The target is DUF5615 domain-containing protein.

Target sequence: MRFLVDAQLPPALARYLSSAGHQAEHVYDIGLAAASDRIIWNYAVSNHAAIFTKDEDFVSMVGTSADAPPIVWVRVGNIGKQALLTWIEPMMARIISEIEAGEKLIEIT

Starting nanobody, numbered sequentially along the chain: QLQLVESGGGLVQAGGSMRLSCAASRNIKVAEMGWHRQAPGKQRELVAKIIFSYTSYADSVKGRFTISRDNTKNTVYLQMNSLKVEDTAVYYCAAGDLLDGEDYWGQGTQVTVSS

This is the structural model for those sequences.
Amino acid sequence: MRFLVDAQLPPALARYLSSAGHQAEHVYDIGLAAASDRIIWNYAVSNHAAIFTKDEDFVSMVGTSADAPPIVWVRVGNIGKQALLTWIEPMMARIISEIEAGEKLIEIT
Amino acid sequence: QLQLVESGGGLVQAGGSMRLSCAASRNIKVAEMGWHRQAPGKQRELVAKIIFSYTSYADSVKGRFTISRDNTKNTVYLQMNSLKVEDTAVYYCAAGDLLDGEDYWGQGTQVTVSS
Repeated sequence: MRFLVDAQLPPALARYLSSAGHQAEHVYDIGLAAASDRIIWNYAVSNHAAIFTKDEDFVSMVGTSADAPPIVWVRVGNIGKQALLTWIEPMMARIISEIEAGEKLIEIT
Repeated sequence: QLQLVESGGGLVQAGGSMRLSCAASRNIKVAEMGWHRQAPGKQRELVAKIIFSYTSYADSVKGRFTISRDNTKNTVYLQMNSLKVEDTAVYYCAAGDLLDGEDYWGQGTQVTVSS
């Protein structure tokens, strides 16, 4: 599966997703770290990528497009990179299943 | 500053089994751990890798080799069954630390499969 990790989440998340057999990029890897949400959204649509983000800006955009990319909305406070990966890992099977079922907003808390 | 030390290599007859171990000097919980091998005159190739519960194998070893890890011992294993002469190589433990993005390598252990 293809993922784009937004700037509020660490590059370690993209490395994890790639290690687990996905095609994952962090916005830093593709030169979009300072890009607007619209530019990041358009990149994800063009590349058929789901977006991992902590911000609700993408959540508000989901309802405006028939071809919206899946948005994985990470609703956790400030935690370290290791704790974040350990917390996300057991949720990945559910996240993938919901994306494959056509869900456009996957909220994880 | 992650050190990896392989053990368990040696001589084994074709059709036999062998288990390799890789001891890490610190926590490997959020590291992609893997085994690579290099036969004489060939390029180093990925054999198996593991991150959390996800595993991946080279086609040439699927069904014969099993990678596993024990995070409480900071140790990764490669169980090699139904060994073939073409499995003869130096086997290297590797770690890709997800937190710092750095790669680490052991010094390797020789596996020789005799016919």

All structures and binding changes here are computed predictions, not measurements.

Round 1. Claim: the nanobody's I51Y variant and the starting design bind the target about equally. True or false?

Prediction: False; the variant binds far worse. I51, in CDR2, rests against the target's helical residues Y16 and S19. With tyrosine there, no reliable binding arrangement emerges, suggesting that the ring is too bulky. The starting design remains the parent sequence, on which the next change is made.

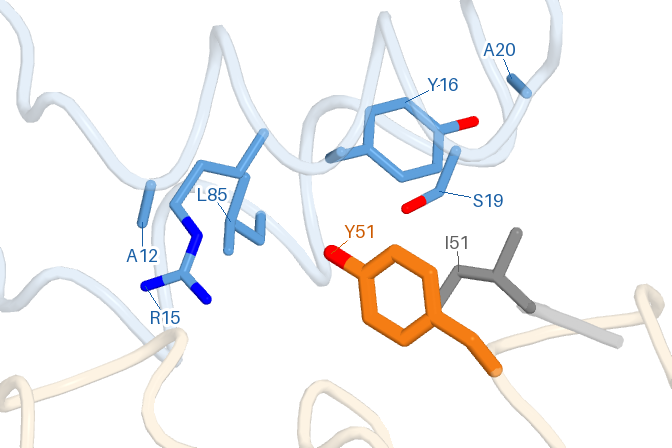
I51Y beside target Y16, S19 and A20, with the old side chain gray, the new one orange and target residues blue. These views use one predicted model apiece and draw its polar contacts as dashes; some don't hold up in repeat predictions, and the text doesn't count them.

Round 2. Do K29E and G101S together weaken or strengthen the binder's grip?

Prediction: They weaken it greatly. K29 in CDR1 only grazes target Q82 and T86, and G101 in CDR3 grazes target R15. The variant cannot be placed with confidence, a loss these light contacts do not explain.

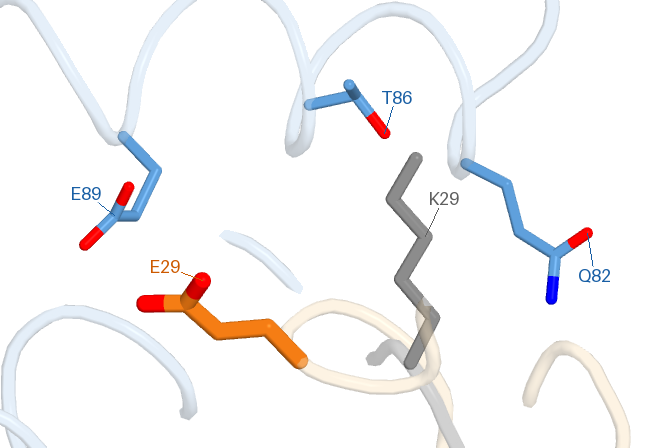
K29E near target Q82, T86 and E89.

Round 3. If V30I and F52Y are made, does binding suffer?

Prediction: Yes, severely. Binder V30 lies against target Q82 and L85, and F52 against target Y16, L85 and E89. Both side chains grow a little, and the binder's position becomes uncertain. Crowding at either site could be responsible.

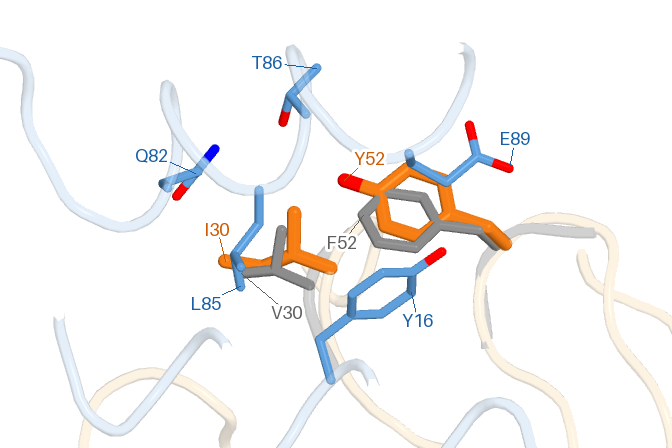
V30I and F52Y, overlaid on the parent's pose, with target Y16, Q82, L85 and E89.

Round 4. Claim: the V30N variant binds about as well as the parent sequence. True or false?

Prediction: False; it binds far worse, with no convincing fit. Asparagine brings a polar amide where valine meets target Q82 and L85, probably sacrificing useful nonpolar contact.

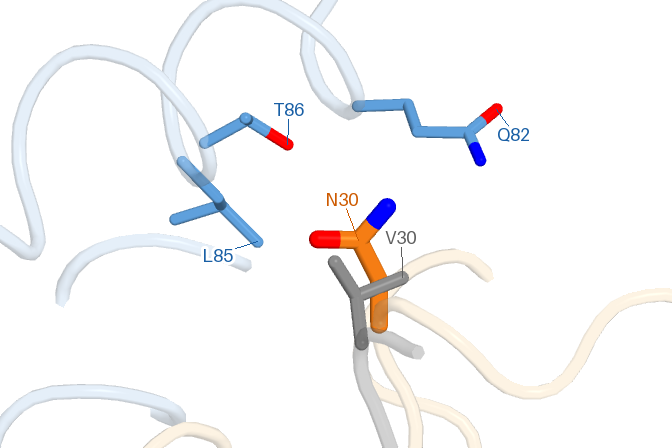
V30N beside target Q82, L85 and T86.

Round 5. Does G101L loosen or tighten the binder's hold?

Prediction: It loosens it sharply, leaving no dependable pose. Since G101 hardly meets target R15, glycine may matter for its small size or for the backbone shapes it allows CDR3.

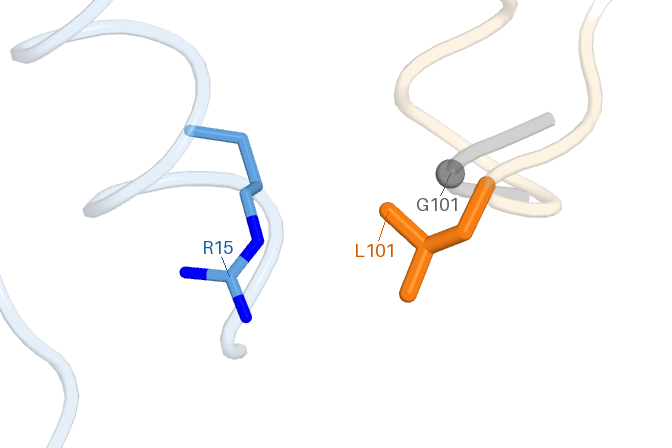
G101L near target R15.

Round 6. Would binding suffer with Y54S and G101Y?

Prediction: Yes, heavily. Y54 in CDR2 covers target S19 and A20, while G101 skims target R15. The variant has no settled placement. Losing the ring at 54 may hurt, but round 5 suggests that bulk at 101 could suffice.

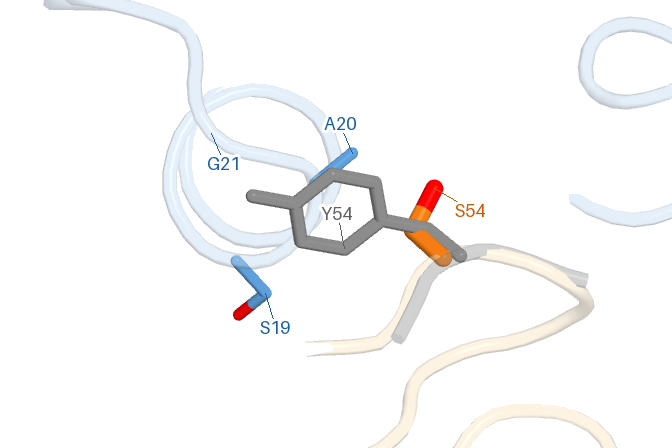
Y54S beside target S19, A20 and G21.

Round 7. Claim: the I51V variant and the parent sequence bind about equally. True or false?

Prediction: False; the variant binds far better. Valine, one carbon smaller, keeps the contacts with target Y16 and S19 and adds A20. Binder K49 gains a hydrogen bond to the backbone of target S19. In exchange, binder V30 loses target L85, binder Y54 loses target S19, and binder E32 gives up its hydrogen bond to that serine. The smaller side chain seems to let CDR2 sit better against the helix. I51V joins the parent sequence.

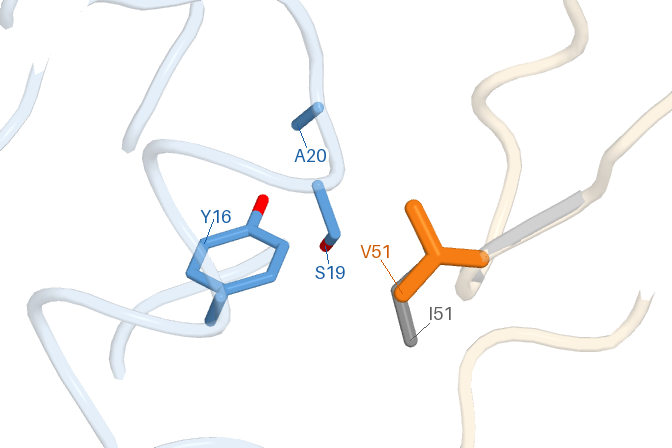
I51V with target Y16, S19 and A20.

Round 8. Do V51Y and D100Y weaken or strengthen the grip?

Prediction: They weaken it greatly. V51 nestles against target Y16, S19 and A20, while D100 in CDR3 just brushes target R15. No clear complex emerges. Tyrosine at 51 is harmful alone in round 1, so little can be learned about D100Y.

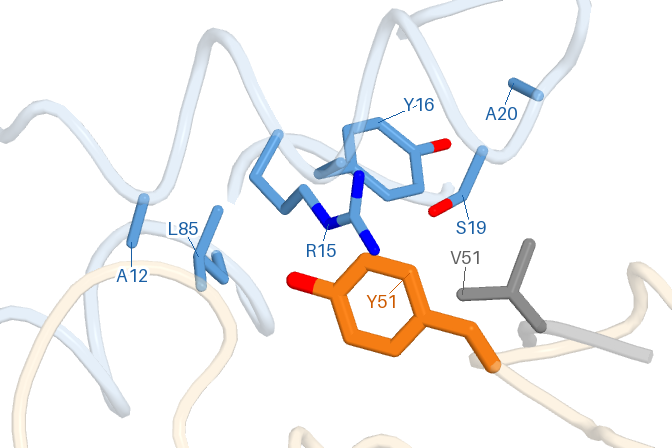
V51Y among target R15, Y16, S19 and A20.

Round 9. If Y54F and L98W are made, does binding suffer?

Prediction: Yes, badly, and the pose is left in doubt. Binder Y54 touches target A20. L98 in CDR3 contacts target R15, Y16 and L85, with a backbone hydrogen bond to R15. Tryptophan may overfill that space, though the lost hydroxyl at 54 could also matter.

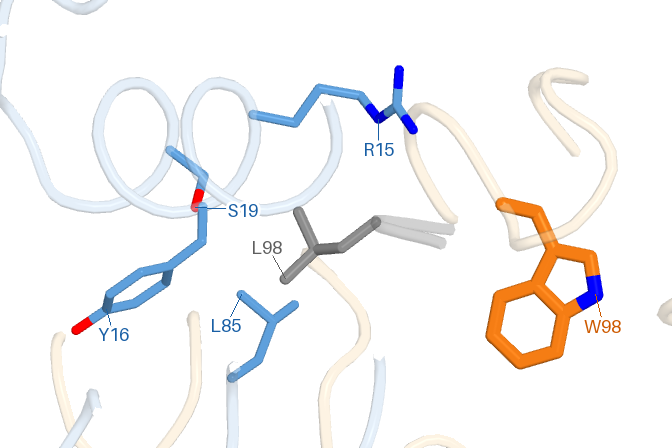
L98W, overlaid on the parent's pose, with target R15, Y16, S19 and L85.

Round 10. Claim: K29L leaves binding about where it is. True or false?

Prediction: True. Lysine skims target T86, and leucine only skims Q82 and T86. This binder position appears peripheral, and its positive charge dispensable. The parent sequence keeps K29.

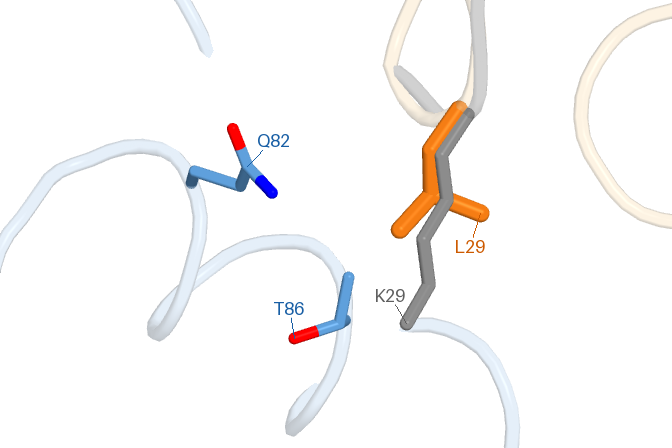
K29L near target Q82 and T86.

Round 11. Do E32Q and Y54M loosen or tighten the hold?

Prediction: They loosen it greatly. Binder Q32 still meets target S19, and M54 still meets target A20. The losses lie elsewhere: binder K49's hydrogen bond to the target S19 backbone, binder S53's to target E89, and binder V51's contact with target A20. One or both changes may shift how CDR2 sits.

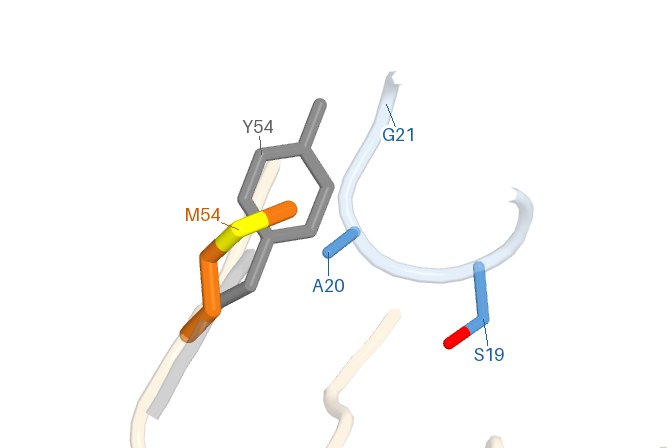
Y54M beside target S19, A20 and G21.

Round 12. Would V51L with D97A harm binding?

Prediction: Yes, severely, with no trustworthy fit remaining. Leucine may reach too far where valine meets target Y16, S19 and A20, consistent with valine outperforming isoleucine and tyrosine. Binder D97 scarcely contacts target R15, but losing a negative charge near that arginine could contribute.

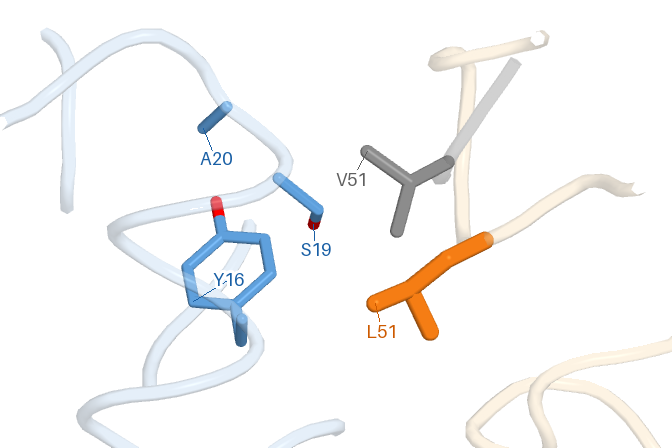
V51L with target Y16, S19 and A20.

Round 13. Claim: the V30G variant matches the parent sequence in binding. True or false?

Prediction: False; it binds far worse and cannot be reliably positioned. Glycine removes the side chain resting on target Q82 and may loosen CDR1. Together with V30N, this suggests that a compact nonpolar side chain is useful here.

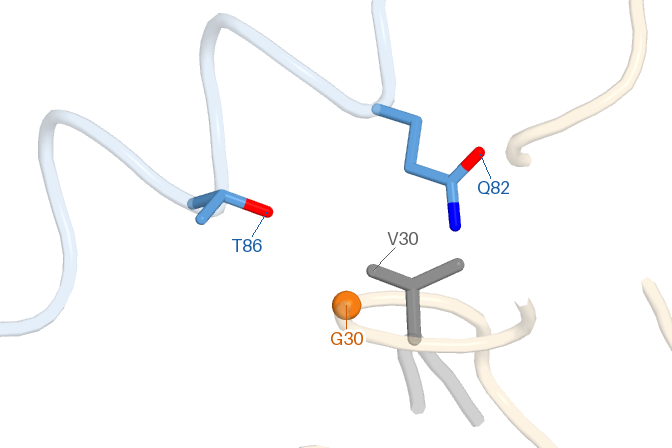
V30G near target Q82 and T86.

Round 14. Does F52N weaken or strengthen the grip?

Prediction: It weakens it sharply. F52 spans the target's Y16 on one helical stretch and L85, T86 and E89 on another. With asparagine, no definite pose appears, probably because a small amide cannot replace the ring's broad nonpolar surface.

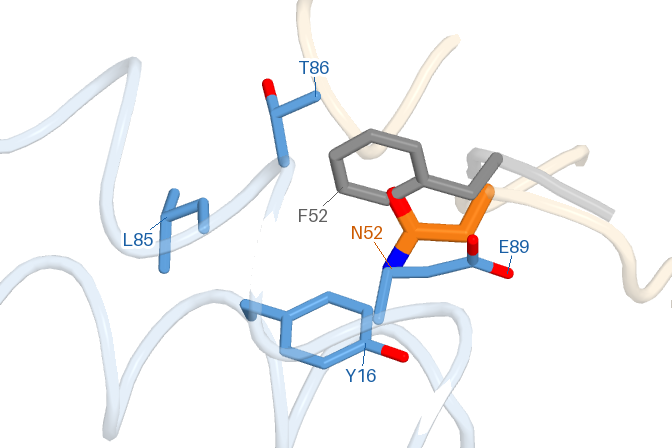
F52N, overlaid on the parent's pose, with target Y16, L85, T86 and E89.

Round 15. If F52S and Y54H are made, does binding suffer?

Prediction: Yes, greatly, and the placement is again uncertain. Serine removes the same bridging ring, while histidine replaces the tyrosine on target A20. Round 14 makes F52S a likely cause, although the two changes are not separated.

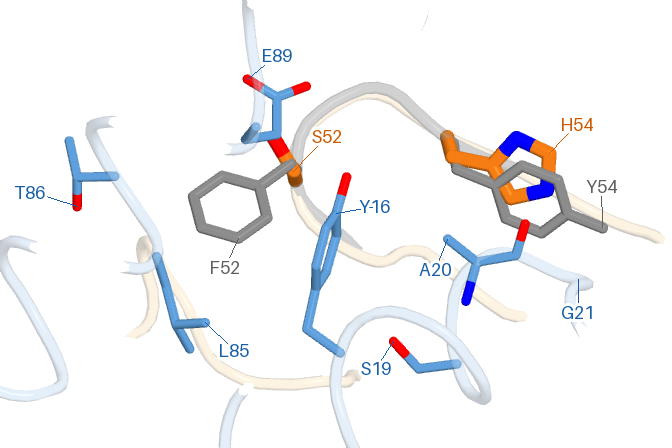
F52S and Y54H, overlaid on the parent's pose, with target Y16, A20, L85 and E89.

Round 16. Claim: a variant with S56A and G96F binds about as well as the parent sequence. True or false?

Prediction: False; it binds better. G96 in CDR3 has no consistent contact with the target, whereas F96 lies against target R15, and binder E32 regains its hydrogen bond to target S19. Position 56 in CDR2 makes no lasting contact before or after. Aromatic rings pair well with arginine, so G96F is the likelier contributor, though neither change is tested alone. Both are kept.

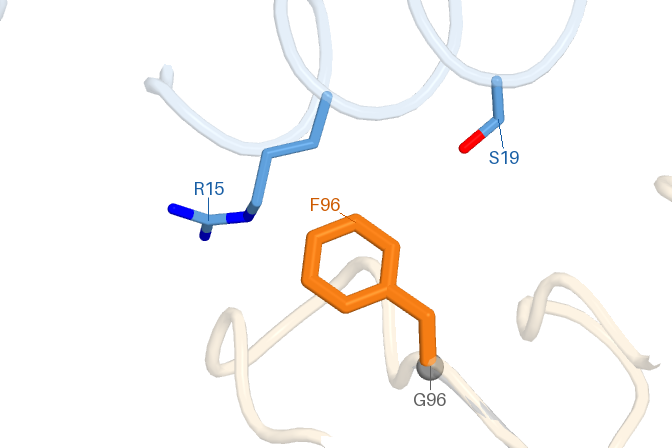
G96F with target R15 and S19.

The best design carries I51V, S56A and G96F. Its interface is modelled with confidence, and it is predicted to bind far better than the starting nanobody.

Final sequence: QLQLVESGGGLVQAGGSMRLSCAASRNIKVAEMGWHRQAPGKQRELVAKIVFSYTAYADSVKGRFTISRDNTKNTVYLQMNSLKVEDTAVYYCAAFDLLDGEDYWGQGTQVTVSS

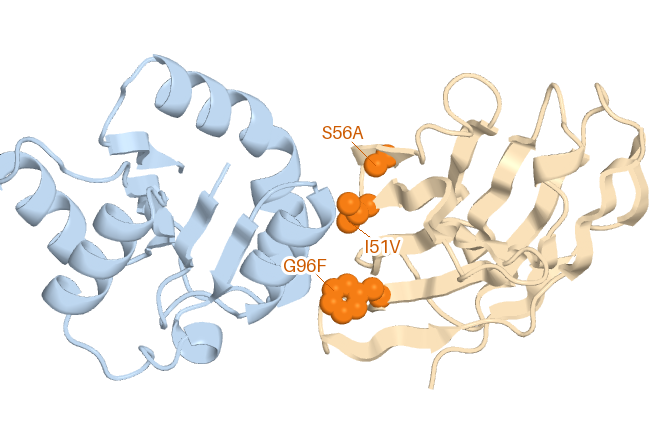
The final complex, with the target pale blue, the binder pale orange and the side chains changed by I51V, S56A and G96F as orange spheres.

Against this target, the predictions favor a closely fitted CDR2: a small, branched valine at 51 against target Y16, S19 and A20, and phenylalanine at 52 reaching from target Y16 to L85, T86 and E89. Around them, the favored design has hydrogen bonds from binder E32 and K49 to target S19 and from binder S53 to target E89. It keeps the compact V30 on target Q82 and Y54 on target A20, although position 54 is never changed alone.

In CDR3, that design retains the nonpolar L98 and L99, whose backbones hydrogen-bond to target R15, with L99 also engaging target K81 and Q82. An aromatic ring at 96 beside that arginine probably helps. The predictions argue against larger side chains at 51, small polar ones at 52, asparagine or glycine at 30, and bulk at 101.